Student: A phenylalanine sits on a helix of our target, an EthD domain-containing protein from Skermanella, amid greasy and charged neighbours. What suits such a site?

The target sequence is: MFTLALLLYRKPGTSTQEYQTYWHDVHGPIAAKIPGLKGYVQLHGQPDAEGNLPVDGIAQLTFDSEDAMKAGFGSPEGKAALDDVANFADTSRLVSVPVNPRTIV

The starting nanobody is: QVQLQESGGGLVQPGGSLRLSCAASGFKFDKYRMSWVRQAPGEGREWVSDIMGALRLIYYADSVKGRFTIARDNVKNTLYLLMDSLKSDDTAVYYCARSESFGRDLDEYDYWGQGTQVTVSS

The predicted pose of the binder on its target:
């Protein structure tokens, strides 16, 4: 299993609601088409009372292997998903982190 | 007209350092997988390092981890390979290569530079 965490920051000039709605309703179905994707979780940030948020969201994507992840993102569907990120997130700030998820409960 | 041009190779003593550059033109540089691949005399081509386009993931061959650093300047459309702690085994022609895929098979690269010679010798 190979899991990638993507740290996302909303596109400058957009509200949290605009960002979250596009990400879930428009981008989510696009990214779900990535071949070999076995898990896809969107972690939408919850701003504090002052509207502060250190990262706007985290996408968790799981594949059978790192090679499967590379094949999925290298496909036409994967390229379409990566191109769509610019419609809701600041791609200059995107951070990709391979992770080992550990479920406690 | 995709063009890739390497520079910065040379003769260096063991333990020395070099910085290779690859000037890229004719394509949207930040969208592609860009790789360094090397070929020692009498050997096949060996993948060294790459940077994965929009994901910004960086990978190194085990033989160079901790000694080599790949970097990308999207303003200058230039790929770099910073080589430290050079060994005689690093002697090779170093090529810059482009691919649309994220696989490492040599036939997945659609454009190659001319190569730059690195020689590590006392």
């Amino acid at each position: 299993m190979f899991t990638l965490a993507l740290l996302l920051y909303r596109k400058p000039g957009t509200s949290t609601q605009e960002y979250q709605t596009y990400w879930h309703d428009v981008h989510g179905p696009i990214a779900a088409k990535i071949p070999g994707l076995k898990g896809y979780v969107q972690l939408h940030g919850q701003p504090d009372a002052e509207g502060n948020l250190p990262v706007d969201g985290i996408a968790q994507l799981t594949f059978d292997s790192e090679d499967a992840m590379k094949a999925g993102f290298g496909s036409p569907e994967g390229k379409a998903a990566l191109d769509d990120v610019a419609n809701f997130a600041d791609t200059s700030r995107l951070v990709s982190v391979p992770v080992n998820p550990r479920t406690i409960v | 007209q995709v063009q890739l041009q390497e520079s910065g190779g040379g003769l260096v003593q063991p333990g020395g350092s070099l910085r290779l550059s690859c000037a890229a033109s004719g394509f949207k540089f930040d969208k592609y997988r860009m790789s360094w691949v090397r070929q020692a005399p009498g050997e096949g081509r060996e993948w060294v390092s790459d940077i994965m386009g929009a994901l910004r993931l960086i990978y190194y061959a085990d033989s160079v981890k901790g000694r080599f650093t790949i970097a990308r300047d999207n303003v200058k459309n230039t790929l770099y390979l910073l080589m430290d702690s050079l060994k005689s085994d690093d002697t090779a022609v170093y090529y810059c290569a482009r691919s649309e895929s994220f696989g490492r098979d040599l036939d997945e690269y659609d454009y190659w530079g001319q190569g730059t010679q690195v020689t590590v010798s006392s």

Tutor: That is the target's F73, numbering sequentially along each chain, and the nanobody's CDR2 and CDR3 loops both touch it. Every structure and binding outcome here is computed, with nothing measured.

Student: Consider the binder swap R104S. Does it raise, lower or preserve binding?

Tutor: It raises predicted binding. R104, in CDR3, sits near the target's K70, so serine probably relieves repulsion between positive charges. It makes no lasting contact itself, while binder F102 gains contact with target L82. We keep R104S.

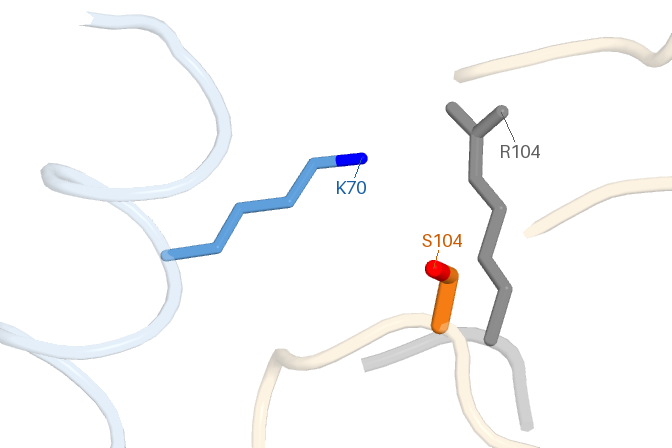
R104S beside target K70, with the old side chain gray, the new one orange and target residues blue. These views use one predicted model apiece and draw its polar contacts as dashes; the description keeps to bonds found in a majority of the models.

Student: Describe the consequence of adding M52D.

Tutor: None, essentially, in the prediction. M52 in CDR2 rests against the target's K70, and aspartate gives that up. Binder L55 and F102 pick up target L6 and M69 respectively, perhaps compensating. The swap is not kept.

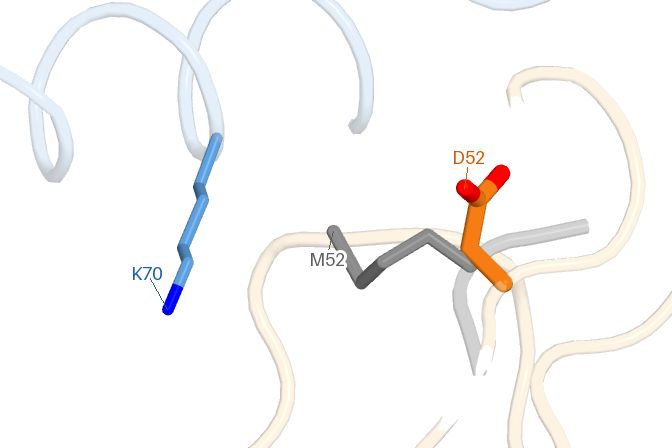
M52D beside target K70.

Student: Would A54R bind any differently from the best design so far?

Tutor: No, the prediction is about the same. This CDR2 position trades packing against the target's L82 for a salt bridge with its D83. Water competes for exposed charges, which may limit the benefit. Alanine stays.

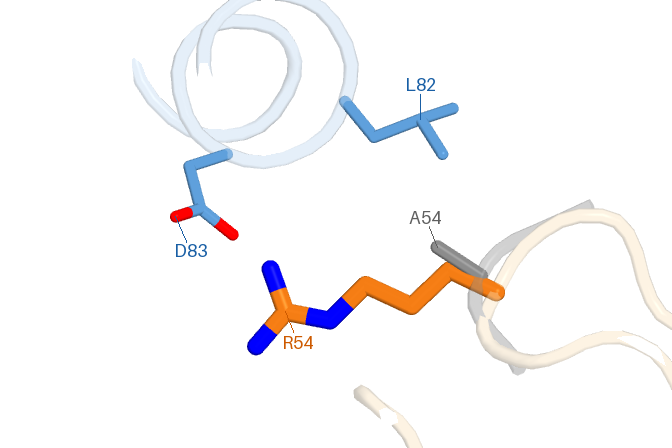
A54R with target L82 and D83.

Student: Does M52I match, exceed or fall short of the best design so far?

Tutor: It far exceeds it in predicted binding. Isoleucine only grazes the target's K70, but its neighbours rearrange. Binder L55 reaches target L4, and target K79 gains packing from binder F102 and a backbone hydrogen bond with binder K31. Binder L57 leaves target L4 and P98, and F102 leaves target L82. The branched side chain may shape CDR2 better, though the contacts alone don't explain so large a gain. M52I joins R104S.

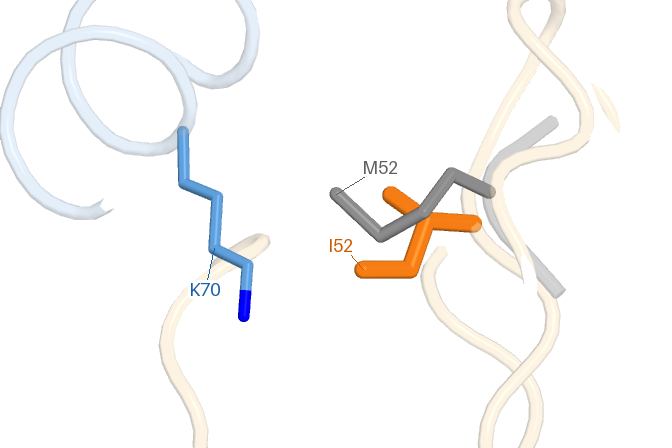
M52I beside target K70.

Student: What verdict would you give E100T?

Tutor: Unfavourable; predicted binding drops sharply. E100 in CDR3 has a backbone hydrogen bond with the target's K79, and with threonine the binder cannot be placed reliably. Losing a negative charge beside that lysine is a plausible cause. Glutamate stays.

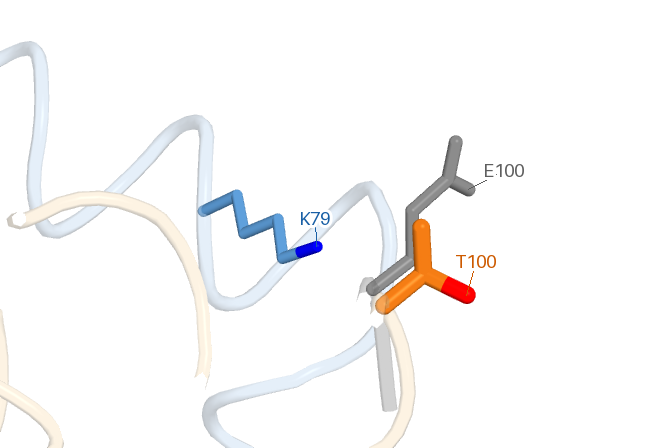
E100T laid onto the earlier pose, beside target K79.

Student: Does L57K bind more tightly than the best design so far?

Tutor: No, it is predicted to bind far less tightly. L57 in CDR2 lies against the target's M69, and with lysine the binder's position becomes uncertain. A charged tip is probably a poor partner for that nonpolar surface, so we keep leucine.

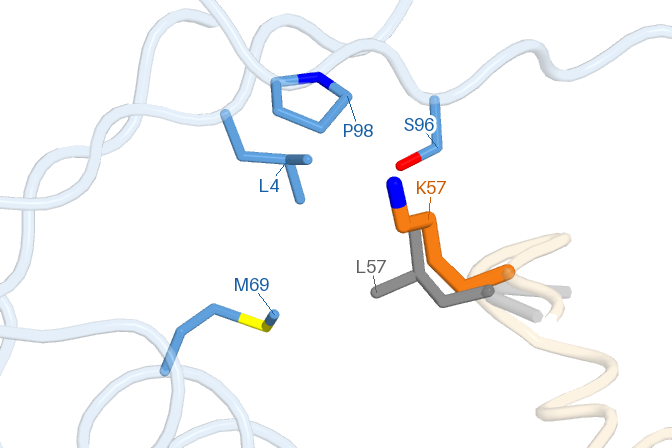
L57K with target L4, M69, S96 and P98.

Student: Consider L55R. Does it raise, lower or preserve binding?

Tutor: It lowers predicted binding greatly. L55 in CDR2 nestles among the target's L4, L6, F73 and L82, with a backbone hydrogen bond to its S96. Arginine yields no dependable arrangement, probably because burying a charge in that greasy pocket is costly. The swap is dropped.

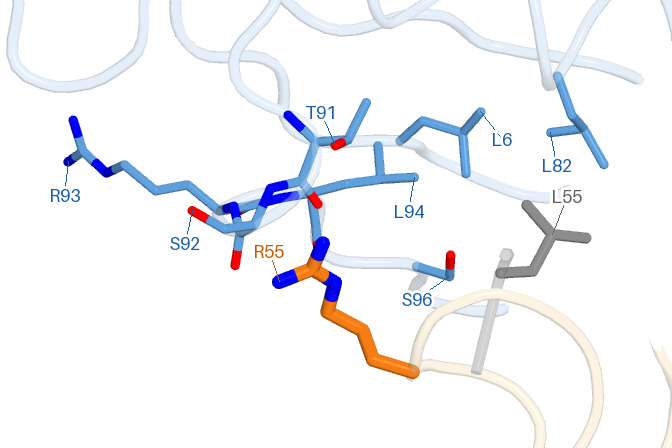
L55R laid onto the earlier pose, with target residues including L6, L82, L94 and S96.

Student: Give me a verdict on the effect of A54W.

Tutor: Decline, and a steep one in the prediction. Alanine just brushes the target's L82 and L94. Tryptophan presses on both, reaches V85 and hydrogen bonds to the L82 backbone. However, binder K31 loses its bond to target K79, and binder L55 leaves target L4. Since flexible arginine is tolerated here, the rigid ring may be nudging its neighbours out of place. Alanine remains.

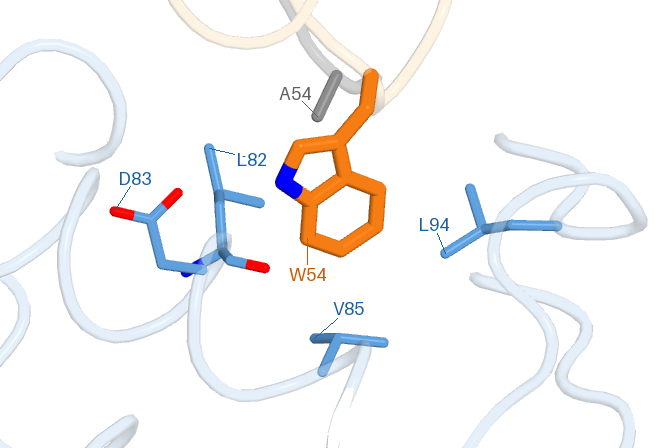
A54W with target L82, D83, V85 and L94.

Student: Would L55Y leave the nanobody binding any differently?

Tutor: Yes, it is expected to bind much more weakly. Leucine's fit among target L4, L6, F73 and L82 gives way to a complex with no trustworthy geometry. Tyrosine is uncharged, but its ring and hydroxyl may be too large and polar for the pocket. L55 stays.

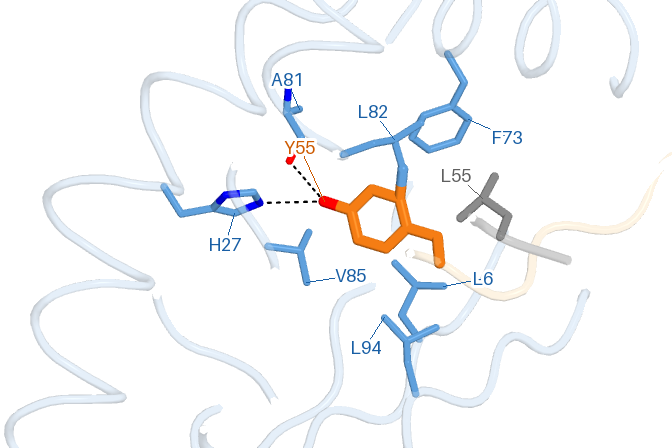
L55Y with target residues including L6, H27, F73 and L82.

Student: Does Y59F retain, exceed or fall short of the binding of the best design so far?

Tutor: It falls short in the prediction. Y59 in CDR2 lies against the target's E66 and K70 and hydrogen bonds to E66. Phenylalanine keeps the packing but lacks the hydroxyl for that bond, which likely explains the drop. Elsewhere, binder L57 gains target L4, and binder K31 loses its bond to target K79. We keep tyrosine.

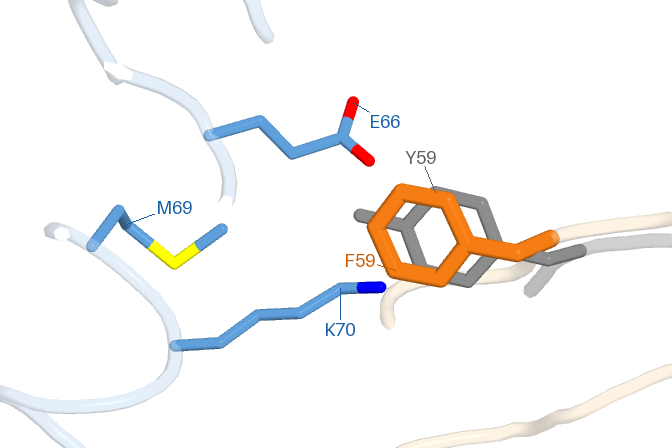
Y59F with target E66, M69 and K70.

Student: What is the verdict on L57W?

Tutor: Unfavourable; computed binding falls a long way. Leucine sits against target M69, whereas tryptophan leaves the binder without a clear placement. Being hydrophobic seems insufficient here, and the large ring may simply not fit. It is not carried forward.

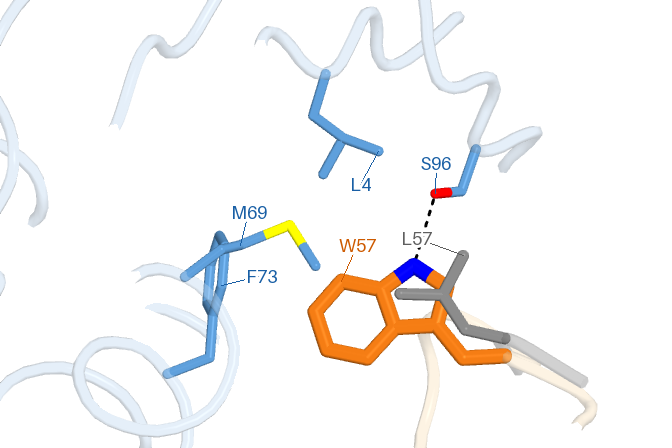
L57W with target L4, M69, F73 and S96.

Student: Does K28D bind more tightly than the best design so far?

Tutor: Yes, it is predicted to bind more tightly. Neither lysine nor aspartate at this CDR1 position touches the target consistently. Binder K31, L55 and R56 even lose interactions with target K79, L4 and the L94 backbone respectively, so the contacts don't explain the gain. A longer-range charge effect is possible, given the lysines at the target site. K28D joins M52I and R104S.

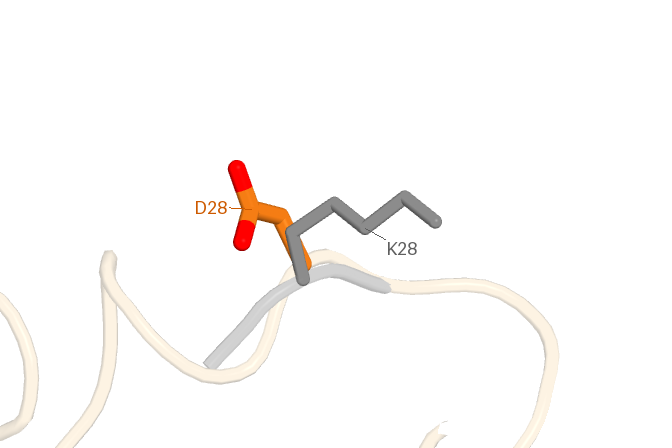
K28D, with no target residue close enough to draw.

Student: Consider Y59F again, now alongside K28D. Does it raise, lower or preserve binding?

Tutor: It lowers predicted binding in this round too. The ring still rests on target E66 and K70, and binder L57 gains target L4 and P98, but the hydrogen bond to E66 is gone. The same drop in two backgrounds strengthens the case for the hydroxyl. Y59 stays.

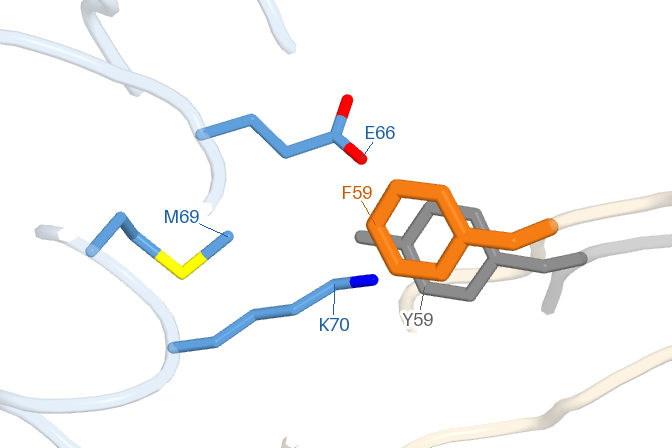
Y59F with target E66, M69 and K70.

Student: Sum up Y59W.

Tutor: Decline, and a large one as modelled. The binder sits differently, with tryptophan against target F73, G74 and L82 and hydrogen bonded to the K70 backbone. Tyrosine's link to E66 disappears, which suggests that the bigger ring cannot do the same job in the same space. We set it aside.

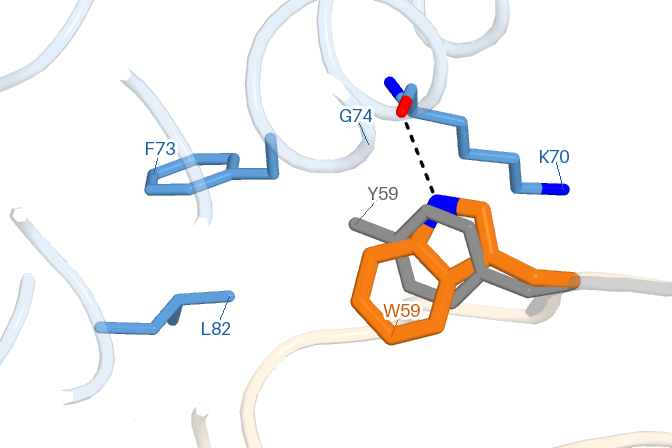
Y59W with the old binder laid onto the new pose, near target K70, F73, G74 and L82.

Student: Would L57I bind any differently from the best design so far?

Tutor: Yes, far more weakly, according to the prediction. Leucine here touches target M69 and S96. Isoleucine keeps M69, loses S96 and adds L4 and F73, while binder L55 gains target L6. These shifts don't readily account for such a loss, though branching next to the backbone may strain the loop. Leucine is retained.

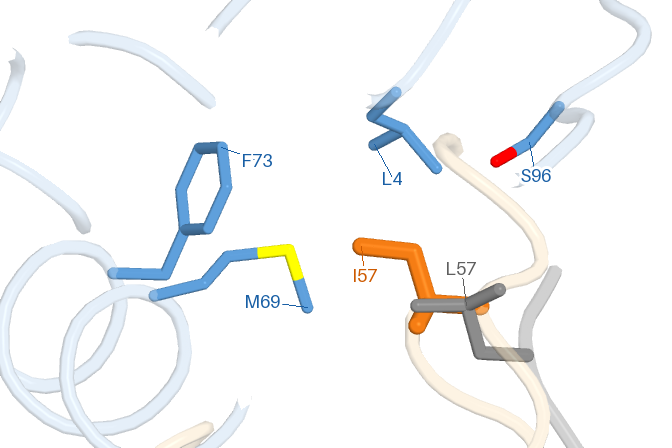
L57I with target L4, M69, F73 and S96.

Student: Does Y59R match, exceed or fall short of the best design so far?

Tutor: It falls far short in predicted binding. Arginine could in principle pair with target E66, yet no reliable complex emerges. It gives up tyrosine's ring and hydroxyl and may bring a positive charge too near target K70. Tyrosine remains.

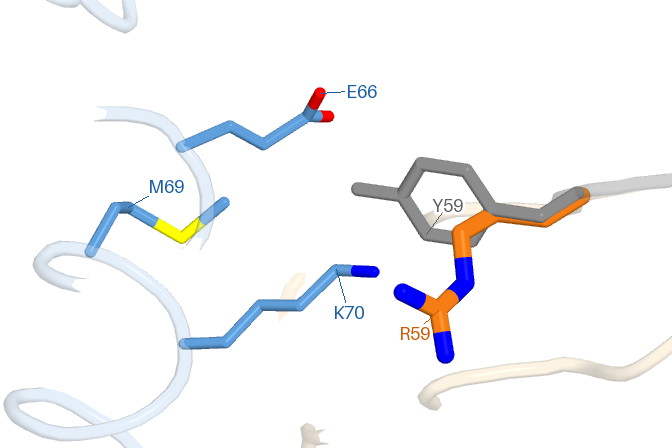
Y59R laid onto the earlier pose, with target E66, M69 and K70.

Student: How would you judge R56L?

Tutor: Unfavourable; expected binding goes down steeply. R56 in CDR2 hydrogen bonds to the backbone of target T91 and leans on L94. Leucine's side chain cannot make that bond, and it meets target P98 instead, with the binder repositioned. Arginine probably helps fix the orientation, and we keep it.

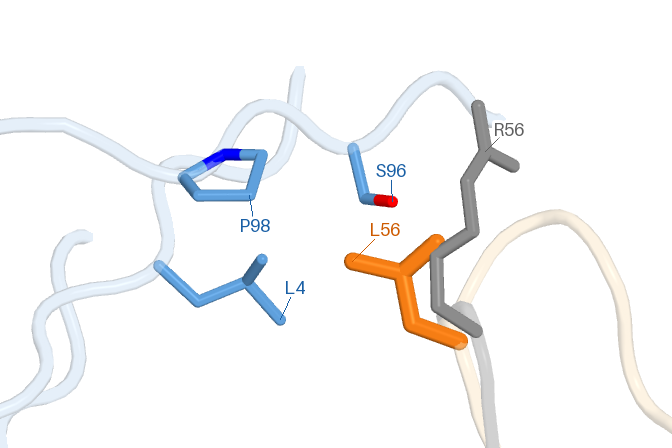
R56L with the old binder laid onto the new pose, near target L4, S96 and P98.

Student: Does G103W bind more tightly than the best design so far?

Tutor: No, much less tightly in the prediction. G103 in CDR3 only skims target K70. Tryptophan packs against that lysine and hydrogen bonds to its backbone, while binder L55 and L57 gain target L6 and L4 respectively. But binder F102 loses K70, so the ring may displace its neighbour, or the loop may need glycine's flexibility. Glycine stays.

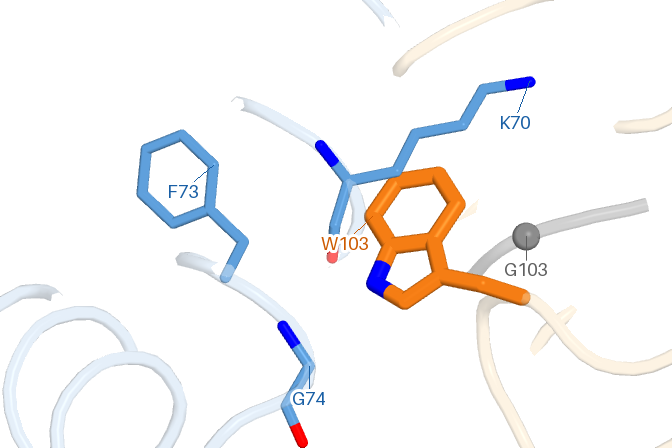
G103W with target K70, F73 and G74.

Student: Which design ranks highest overall?

Tutor: The one carrying K28D, M52I and R104S. It is predicted to bind far better than the start, and its interface is modelled with confidence.

Its sequence is: QVQLQESGGGLVQPGGSLRLSCAASGFDFDKYRMSWVRQAPGEGREWVSDIIGALRLIYYADSVKGRFTIARDNVKNTLYLLMDSLKSDDTAVYYCARSESFGSDLDEYDYWGQGTQVTVSS

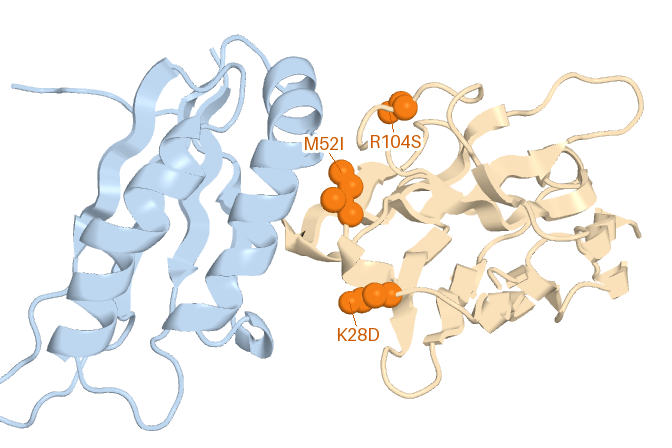
The whole final complex, target pale blue and binder pale orange, with the side chains from K28D, M52I and R104S as orange spheres.

Student: So what does this target want from a binder?

Tutor: The predictions favor a closely fitted hydrophobic centre: binder L55 against target F73 and L82, binder L57 against target M69 and S96, and binder F102 across target K70, F73, G74 and K79. Around it they favor hydrogen bonds from binder Y59 to target E66, from binder R56 to the target's T91 backbone, and between binder E100 and target K79.

Elsewhere on the binder, they prefer isoleucine at 52, and serine at 104 and aspartate at 28 over the positive residues there. They argue against charge or large rings at 55 and 57, even isoleucine at 57, replacing R56, Y59 or E100, and tryptophan at 54 or 103, where added contact comes with much weaker predicted binding.